The target is a FAS1 domain of bovine transforming growth factor-beta-induced protein ig-h3.

Target sequence: LSNLYETLGVVGATTTQLYTDRTEKLRPEMEGPGSFTIFAPSNEAWSSLPAEVLDSLVSNVNIELLNALRYHMVDRRVLTDELKHGMALTSMYQNSNIQIHHYPNGIVTVNCARLLKADHHATNGVVHLIDKVI

Starting minibinder: SEEKRRKYYLRQKLANQLEKYIKDYEIPERIERKIMSLNDKELDKLDSLMKKGDIKEAMKIVMQ

This is the structural model for those sequences.
């Protein structure tokens, strides 16, 4: 069973994995002890981000990119069967909340990003793919 | 630019704020998509209406 960093690669979230690697602190955290959840944007999600927004995020990888990636993370294992409509999760970025919504057509969103393939278990957490950068 | 990033995330914030006023699950997703597609002037107008608490006018913008 892979750690959280390796699991990003296994599930095809290679752009998220690359950006994690560009930060000094996040890869060691994802390879280390603890238990985390990451709502990882798909490669397509990163490609759809406006270029000016991406440029702003990567202008300072150890502040802006790191903060954005930590906003996608929760400091505990959260599986989809725990995600309820109207629920808020506390992210690893300044305890900012992430809002969970359920829609009748089966769509689940995490801060307006659609949950894609989810519940990818790692030794130290779980990965859920989402269709938009939050 | 930081302003473009701020407005990108403002769209998500406004969508989350408006969801509590919508009871039809299908309509809330359509509203999220509409808000994500607003230009900067429309977005600033929506933001202003939400700050004033004018939910009725805010909904008119997003239900178009």
């Amino acid at each position: 069973l892979s750690n959280l960093y390796e699991t990003l690669g296994v599930v095809g979230a290679t752009t998220t994995q690359l950006y994690t690697d560009r930060t000094e602190k996040l890869r060691p955290e994802m390879e280390g002890p603890g238990s985390f959840t990451i709502f990882a944007p798909s490669n397509e999600a990163w490609s759809s981000l406006p270029a000016e927004v991406l440029d702003s995020l990567v202008s300072n990888v150890n502040i802006e990119l790191l903060n954005a990636l930590r906003y996608h993370m929760v400091d505990r294992r959260v599986l989809t069967d725990e995600l309820k409509h109207g629920m808020a999760l506390t992210s690893m970025y300044q305890n900012s909340n992430i809002q969970i919504h359920h829609y009748p057509n089966g769509i689940v969103t995490v801060n307006c990003a659609r949950l894609l393939k989810a519940d990818h278990h790692a030794t130290n957490g779980v990965v859920h793919l989402i269709d938009k950068v939050i | 630019s930081e302003e473009k990033r701020r407005k990108y995330y403002l769209r998500q914030k406004l969508a989350n704020q408006l969801e509590k006023y919508i009871k039809d699950y299908e309509i809330p997703e359509r509203i999220e998509r509409k808000i994500m597609s607003l230009n900067d002037k429309e977005l600033d107008k929506l933001d202003s209406l939400m700050k004033k608490g004018d939910i009725k006018e805010a909904m008119k913008i997003v239900m178009q």

All structures and outcomes here are computed predictions, and no binding has been measured.

K23T/Y25F scores below the starting design, which serves as the reference until a variant beats it. In the reference, binder loop residue K23 has no steady partner, while Y25 in helix 2 rests against target H85 and P104. The variant cannot be placed reliably on the target, so contacts do not explain the drop.

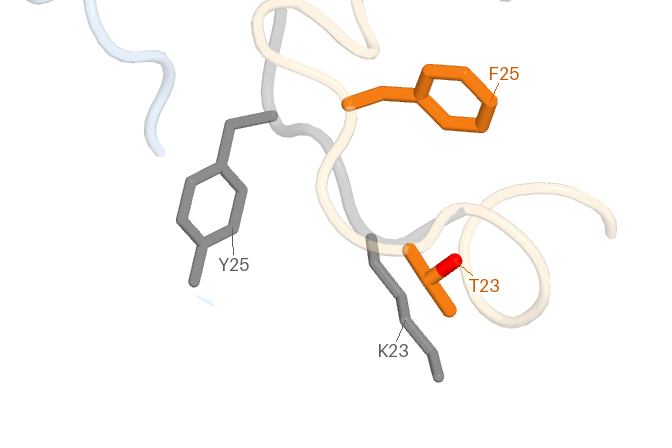
K23T/Y25F with the old binder laid onto the new pose, old side chains gray and new ones orange; target residues, otherwise blue, are too distant to be drawn. Dashes in these pictures mark polar contacts in a single prediction; the text follows the consensus of the predictions, so the two can differ.

Q12N/E29W scores level with the reference and is not kept. Shortening binder residue 12, in helix 1, moves its hydrogen bond from the target's V133 backbone to K132. In helix 2, tryptophan lies against target I107, where glutamate met Y103 and formed a salt bridge with R114. These exchanges may roughly cancel.

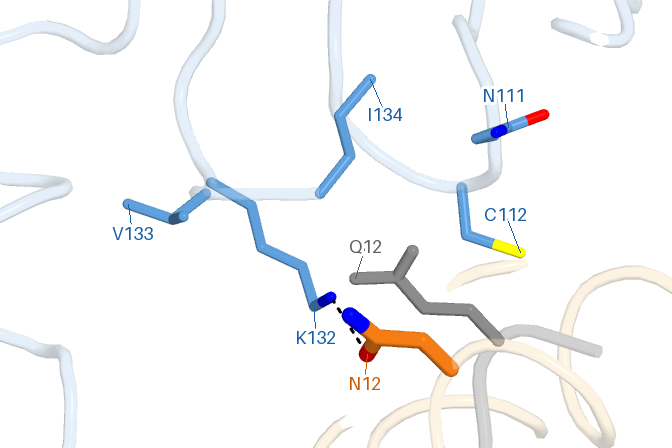
Q12N among target N111, C112, K132, V133 and I134.

K4Y/Y25D also scores about the same, leaving the reference in place. In helix 1, binder residue 4 leaves target E52 for the nonpolar L49 and V53 and a hydrogen bond to the V133 backbone. Aspartate at 25 keeps none of the tyrosine's packing. The whole binder shifts, so the tie compares different arrangements.

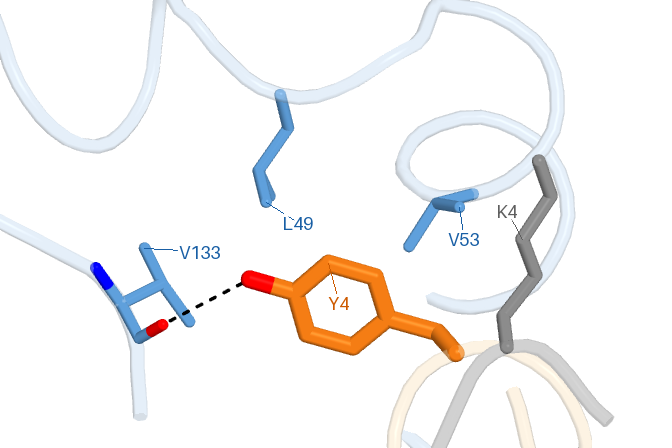
K4Y near target L49, V53 and V133, with the old binder laid onto the new pose.

S1T/N16L scores slightly below the reference. The binder's terminal S1 shares a backbone hydrogen bond with target E52, and N16 in helix 1 touches target Q99 and hydrogen-bonds to N111. A leucine side chain cannot make that bond, but the variant's position is too uncertain to confirm this as the cause.

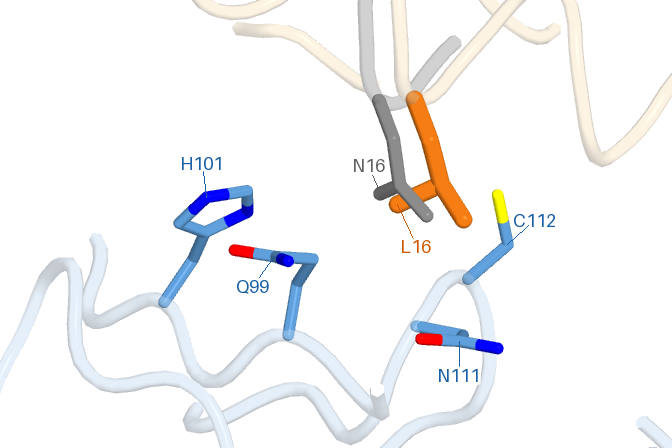
N16L with target Q99, H101, N111 and C112.

Y8F/E32S scores below the reference. Binder Y8, in helix 1, covers target L49, P50 and V53 and hydrogen-bonds to the V133 backbone. Binder E32, in helix 2, bonds to target Y103 and touches C112. Losing the tyrosine hydroxyl or the glutamate's reach could each matter, though no dependable pose emerges to separate them.

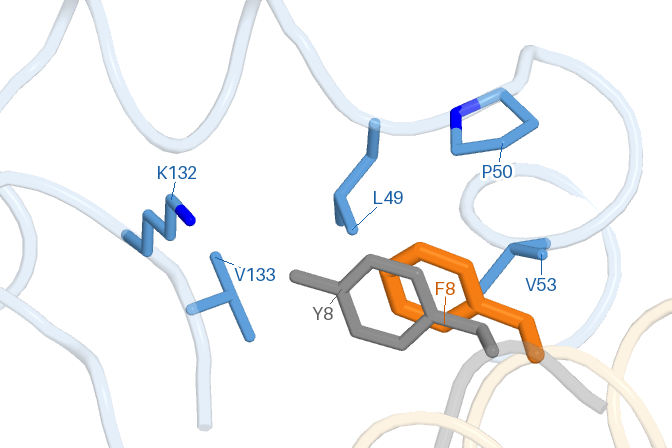
Y8F with target L49, P50, V53, K132 and V133.

R11K/Y25F likewise scores below the reference. Binder R11, in helix 1, has no lasting target contact, and residue 25 again loses its hydroxyl. The modelled placement is unreliable, leaving the cause open. Y25F is common to two setbacks, but it has a partner substitution in both.

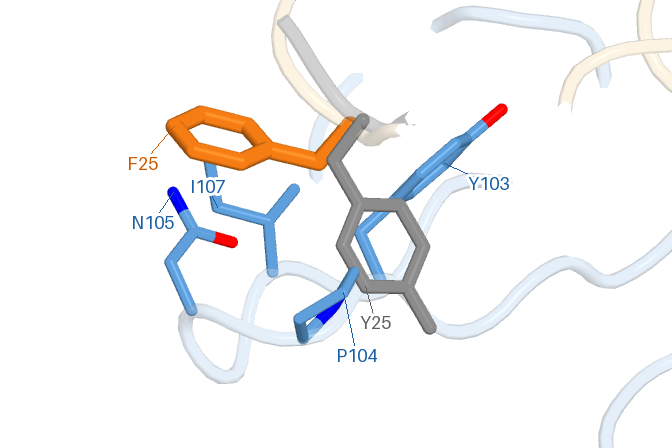
Y25F near target Y103, P104, N105 and I107, with the old binder laid onto the new pose.

Q12K/Y25F scores above the starting design and becomes the reference. Binder K12 keeps the hydrogen bond to the target's V133 backbone and adds packing against I134, plausibly through its longer aliphatic stem. Binder F25 only grazes target P104. Elsewhere, binder K4 gains a salt bridge to target E52, and binder E19 gains hydrogen bonds to target T109 and the C112 backbone. The earlier Y25F pairs point toward lysine as the useful change, without isolating it.

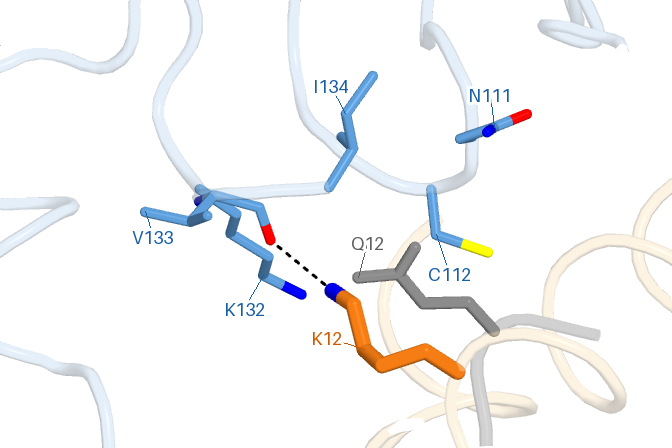
Q12K among target N111, C112, K132, V133 and I134.

A15E/E19M, both in helix 1, scores below the new reference. Binder E19 hydrogen-bonds to target Y103, T109 and the C112 backbone, a network methionine cannot reproduce. At 15, a charge replaces an alanine that just reaches target C112. Either change could be costly, and the variant has no reliable pose to inspect.

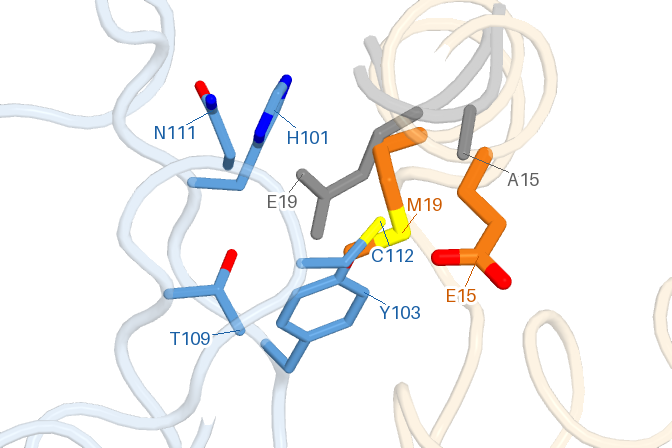
A15E/E19M with target H101, Y103, T109, N111 and C112.

With S1K/D24M, the design again scores below the reference. The binder's first residue trades a faint contact with target E52 for faint ones with D55, S56 and S59. Binder loop residue 24 sits more closely against target P104, while binder E32 loses a salt bridge to target K132. The added loop packing is not enough to carry the pair.

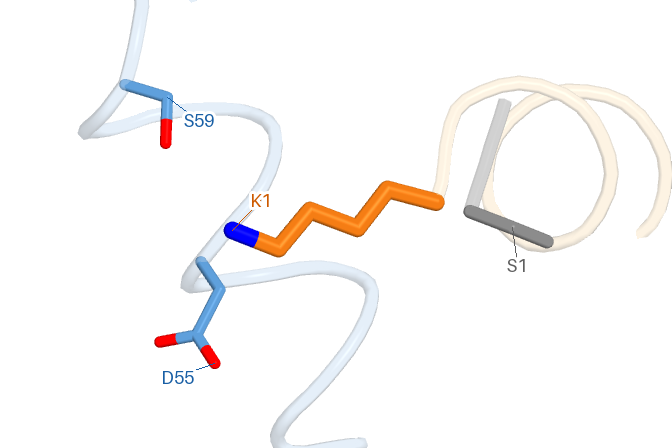
S1K beside target D55 and S59.

A15Y/P28V scores above the reference and replaces it. Tyrosine packs against target C112, which alanine scarcely reached. In helix 2, valine retains proline's contact with target Y103 but gives up I107 and T109, while binder F25 settles onto target Y103 and I107. Better nonpolar coverage of these strands may underlie the gain, which comes despite a lost salt bridge between binder E29 and target R114.

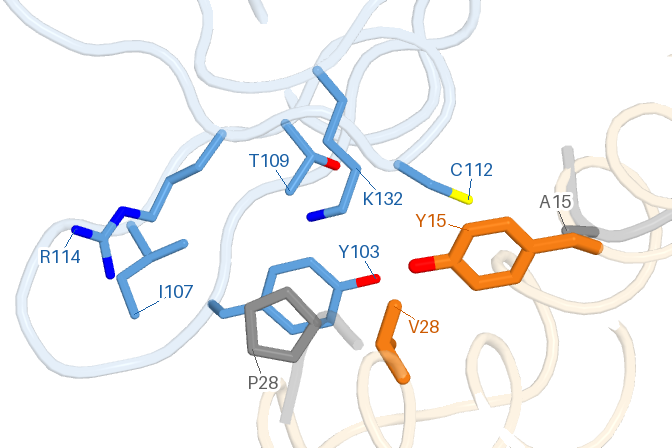
A15Y/P28V with target Y103, I107, T109, C112, R114 and K132.

K23E/F25Y scores below this reference. Binder residue 23 only brushes target Y103 and P104 with either charge. Tyrosine at 25 still meets target Y103, I107 and T109 but loses R114. The site this ring now occupies may suit phenylalanine better, although the charge reversal could also contribute.

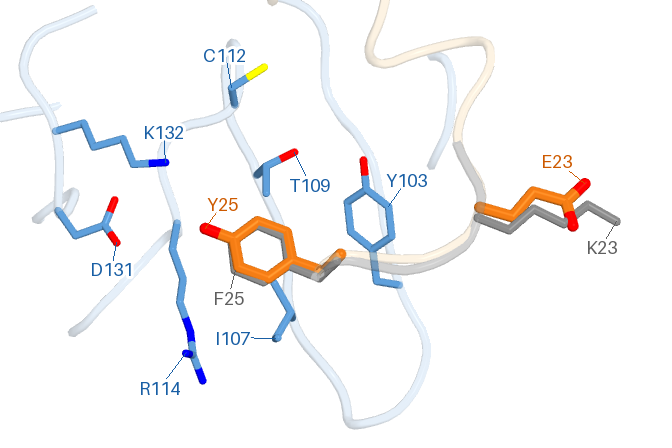
K23E/F25Y with target residues including Y103, I107, T109 and R114.

K4H/I22F also scores below the reference. Histidine stays against target E52 but, being mostly neutral, lacks lysine's salt bridge. Binder loop residue 22 remains at the fringe of target Y103, and binder F25 loses target R114. The missing bridge may matter in this pose, but the two substitutions are not separated.

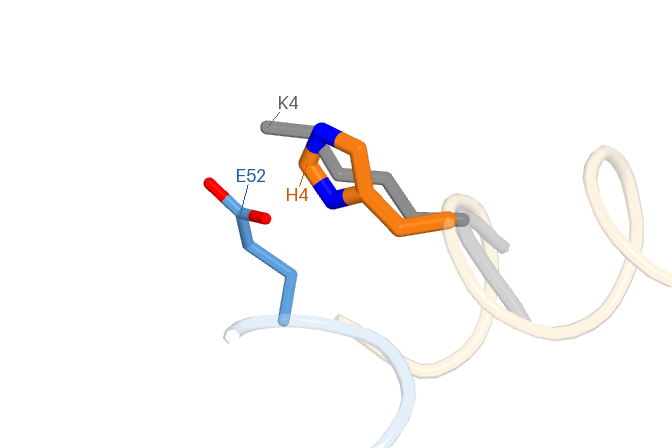
K4H beside target E52.

K20P/E32M scores above the reference and is carried forward. Proline, late in helix 1, rests on target H101, which lysine hardly touched. Methionine gives up the salt bridge to target K132 but still lies along it and also reaches C112, as binder V28 now does. A closer nonpolar fit seems to outweigh the lost charge pair.

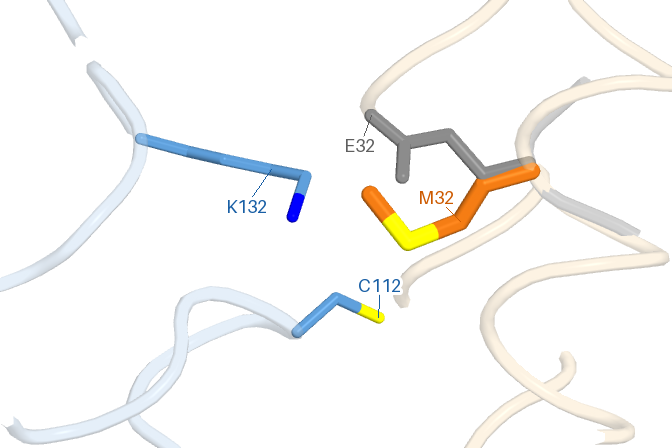
E32M with target C112 and K132.

K12L/N16L scores far below the reference. Binder L12 packs against target C112 and I134 but loses lysine's hydrogen bond to the I134 backbone, while residue 16 stays against target N111. Binder E19 also loses its packing with target Y103 and its bonds to T109 and the C112 backbone. This stretch of helix 1 appears to need polar contacts that hydrophobic bulk cannot replace.

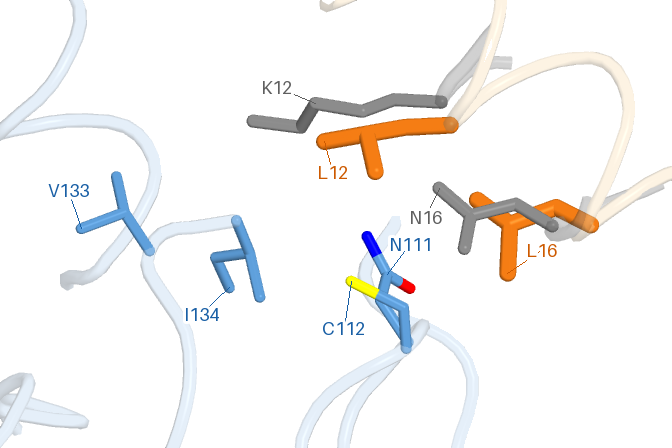
K12L/N16L with target N111, C112, V133 and I134.

D24E/V28L scores above the reference and takes its place. Binder residue 24 still only skims target Y103, and leucine meets the same target residues as valine, Y103 and C112. Binder P20 and M32 lose their packing with target H101 and C112, respectively. Leucine may fill the space better, but the contacts do not clearly explain the gain.

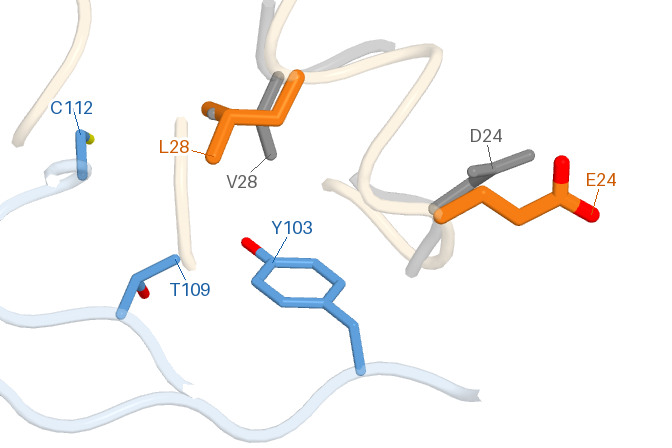
D24E/V28L with target Y103, T109 and C112.

Y15A/V62A scores on a par with the reference and is not adopted. Alanine at 15 retains only a trace of tyrosine's contact with target C112, and binder residue 62, in helix 4, has no steady target contact in either form. The tie suggests that the ring at 15 is dispensable in this background.

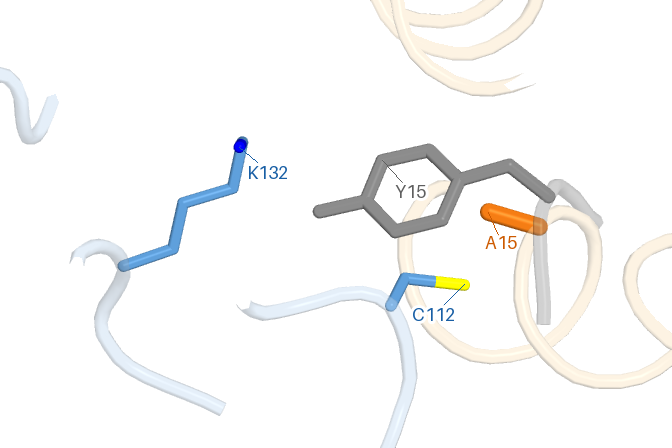
Y15A with target C112 and K132.

The best design overall is the D24E/V28L variant, which differs from the start by Q12K/A15Y/K20P/D24E/Y25F/P28L/E32M. It scores far above the starting design, and its interface is predicted with confidence.

Final sequence: SEEKRRKYYLRKKLYNQLEPYIKEFEILERIMRKIMSLNDKELDKLDSLMKKGDIKEAMKIVMQ

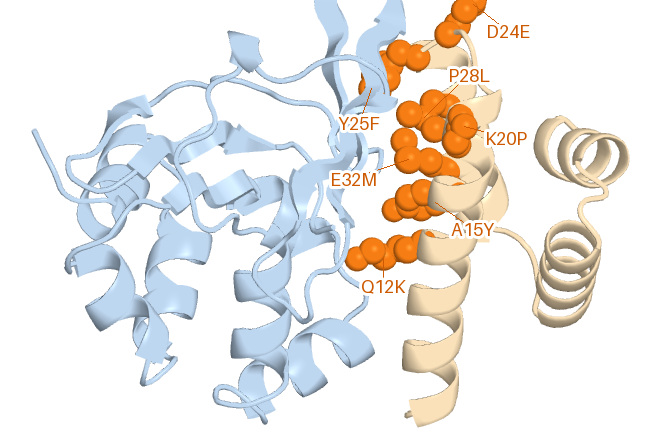
The final complex, with the target pale blue, the binder pale orange and side chains that differ from the start as orange spheres.

The predictions favor a binder whose helix 1 supplies well-placed polar groups. Lysine at 12 bonds to the backbone of target V133 and I134, asparagine at 16 lies against target N111, and glutamate at 19 bonds to target H101, Y103, T109 and the C112 backbone. Earlier in that helix, lysine at 4 pairs with target E52, arginine at 5 bonds to target S56, and tyrosine at 8 covers target L49, P50 and V53.

From helix 2, they favor nonpolar side chains: phenylalanine at 25 over target Y103, I107, T109 and R114, leucine at 28 against target Y103 and C112, and methionine at 32 along target K132. Binder position 15 appears to accept either a ring or a small side chain.

The predictions argue against leucines at binder positions 12 and 16 together, and against changes that strip away the hydrogen bonds of binder E19. These preferences come from paired substitutions and can depend on their surroundings, as Y25F shows, so each is best rechecked alone in a new design.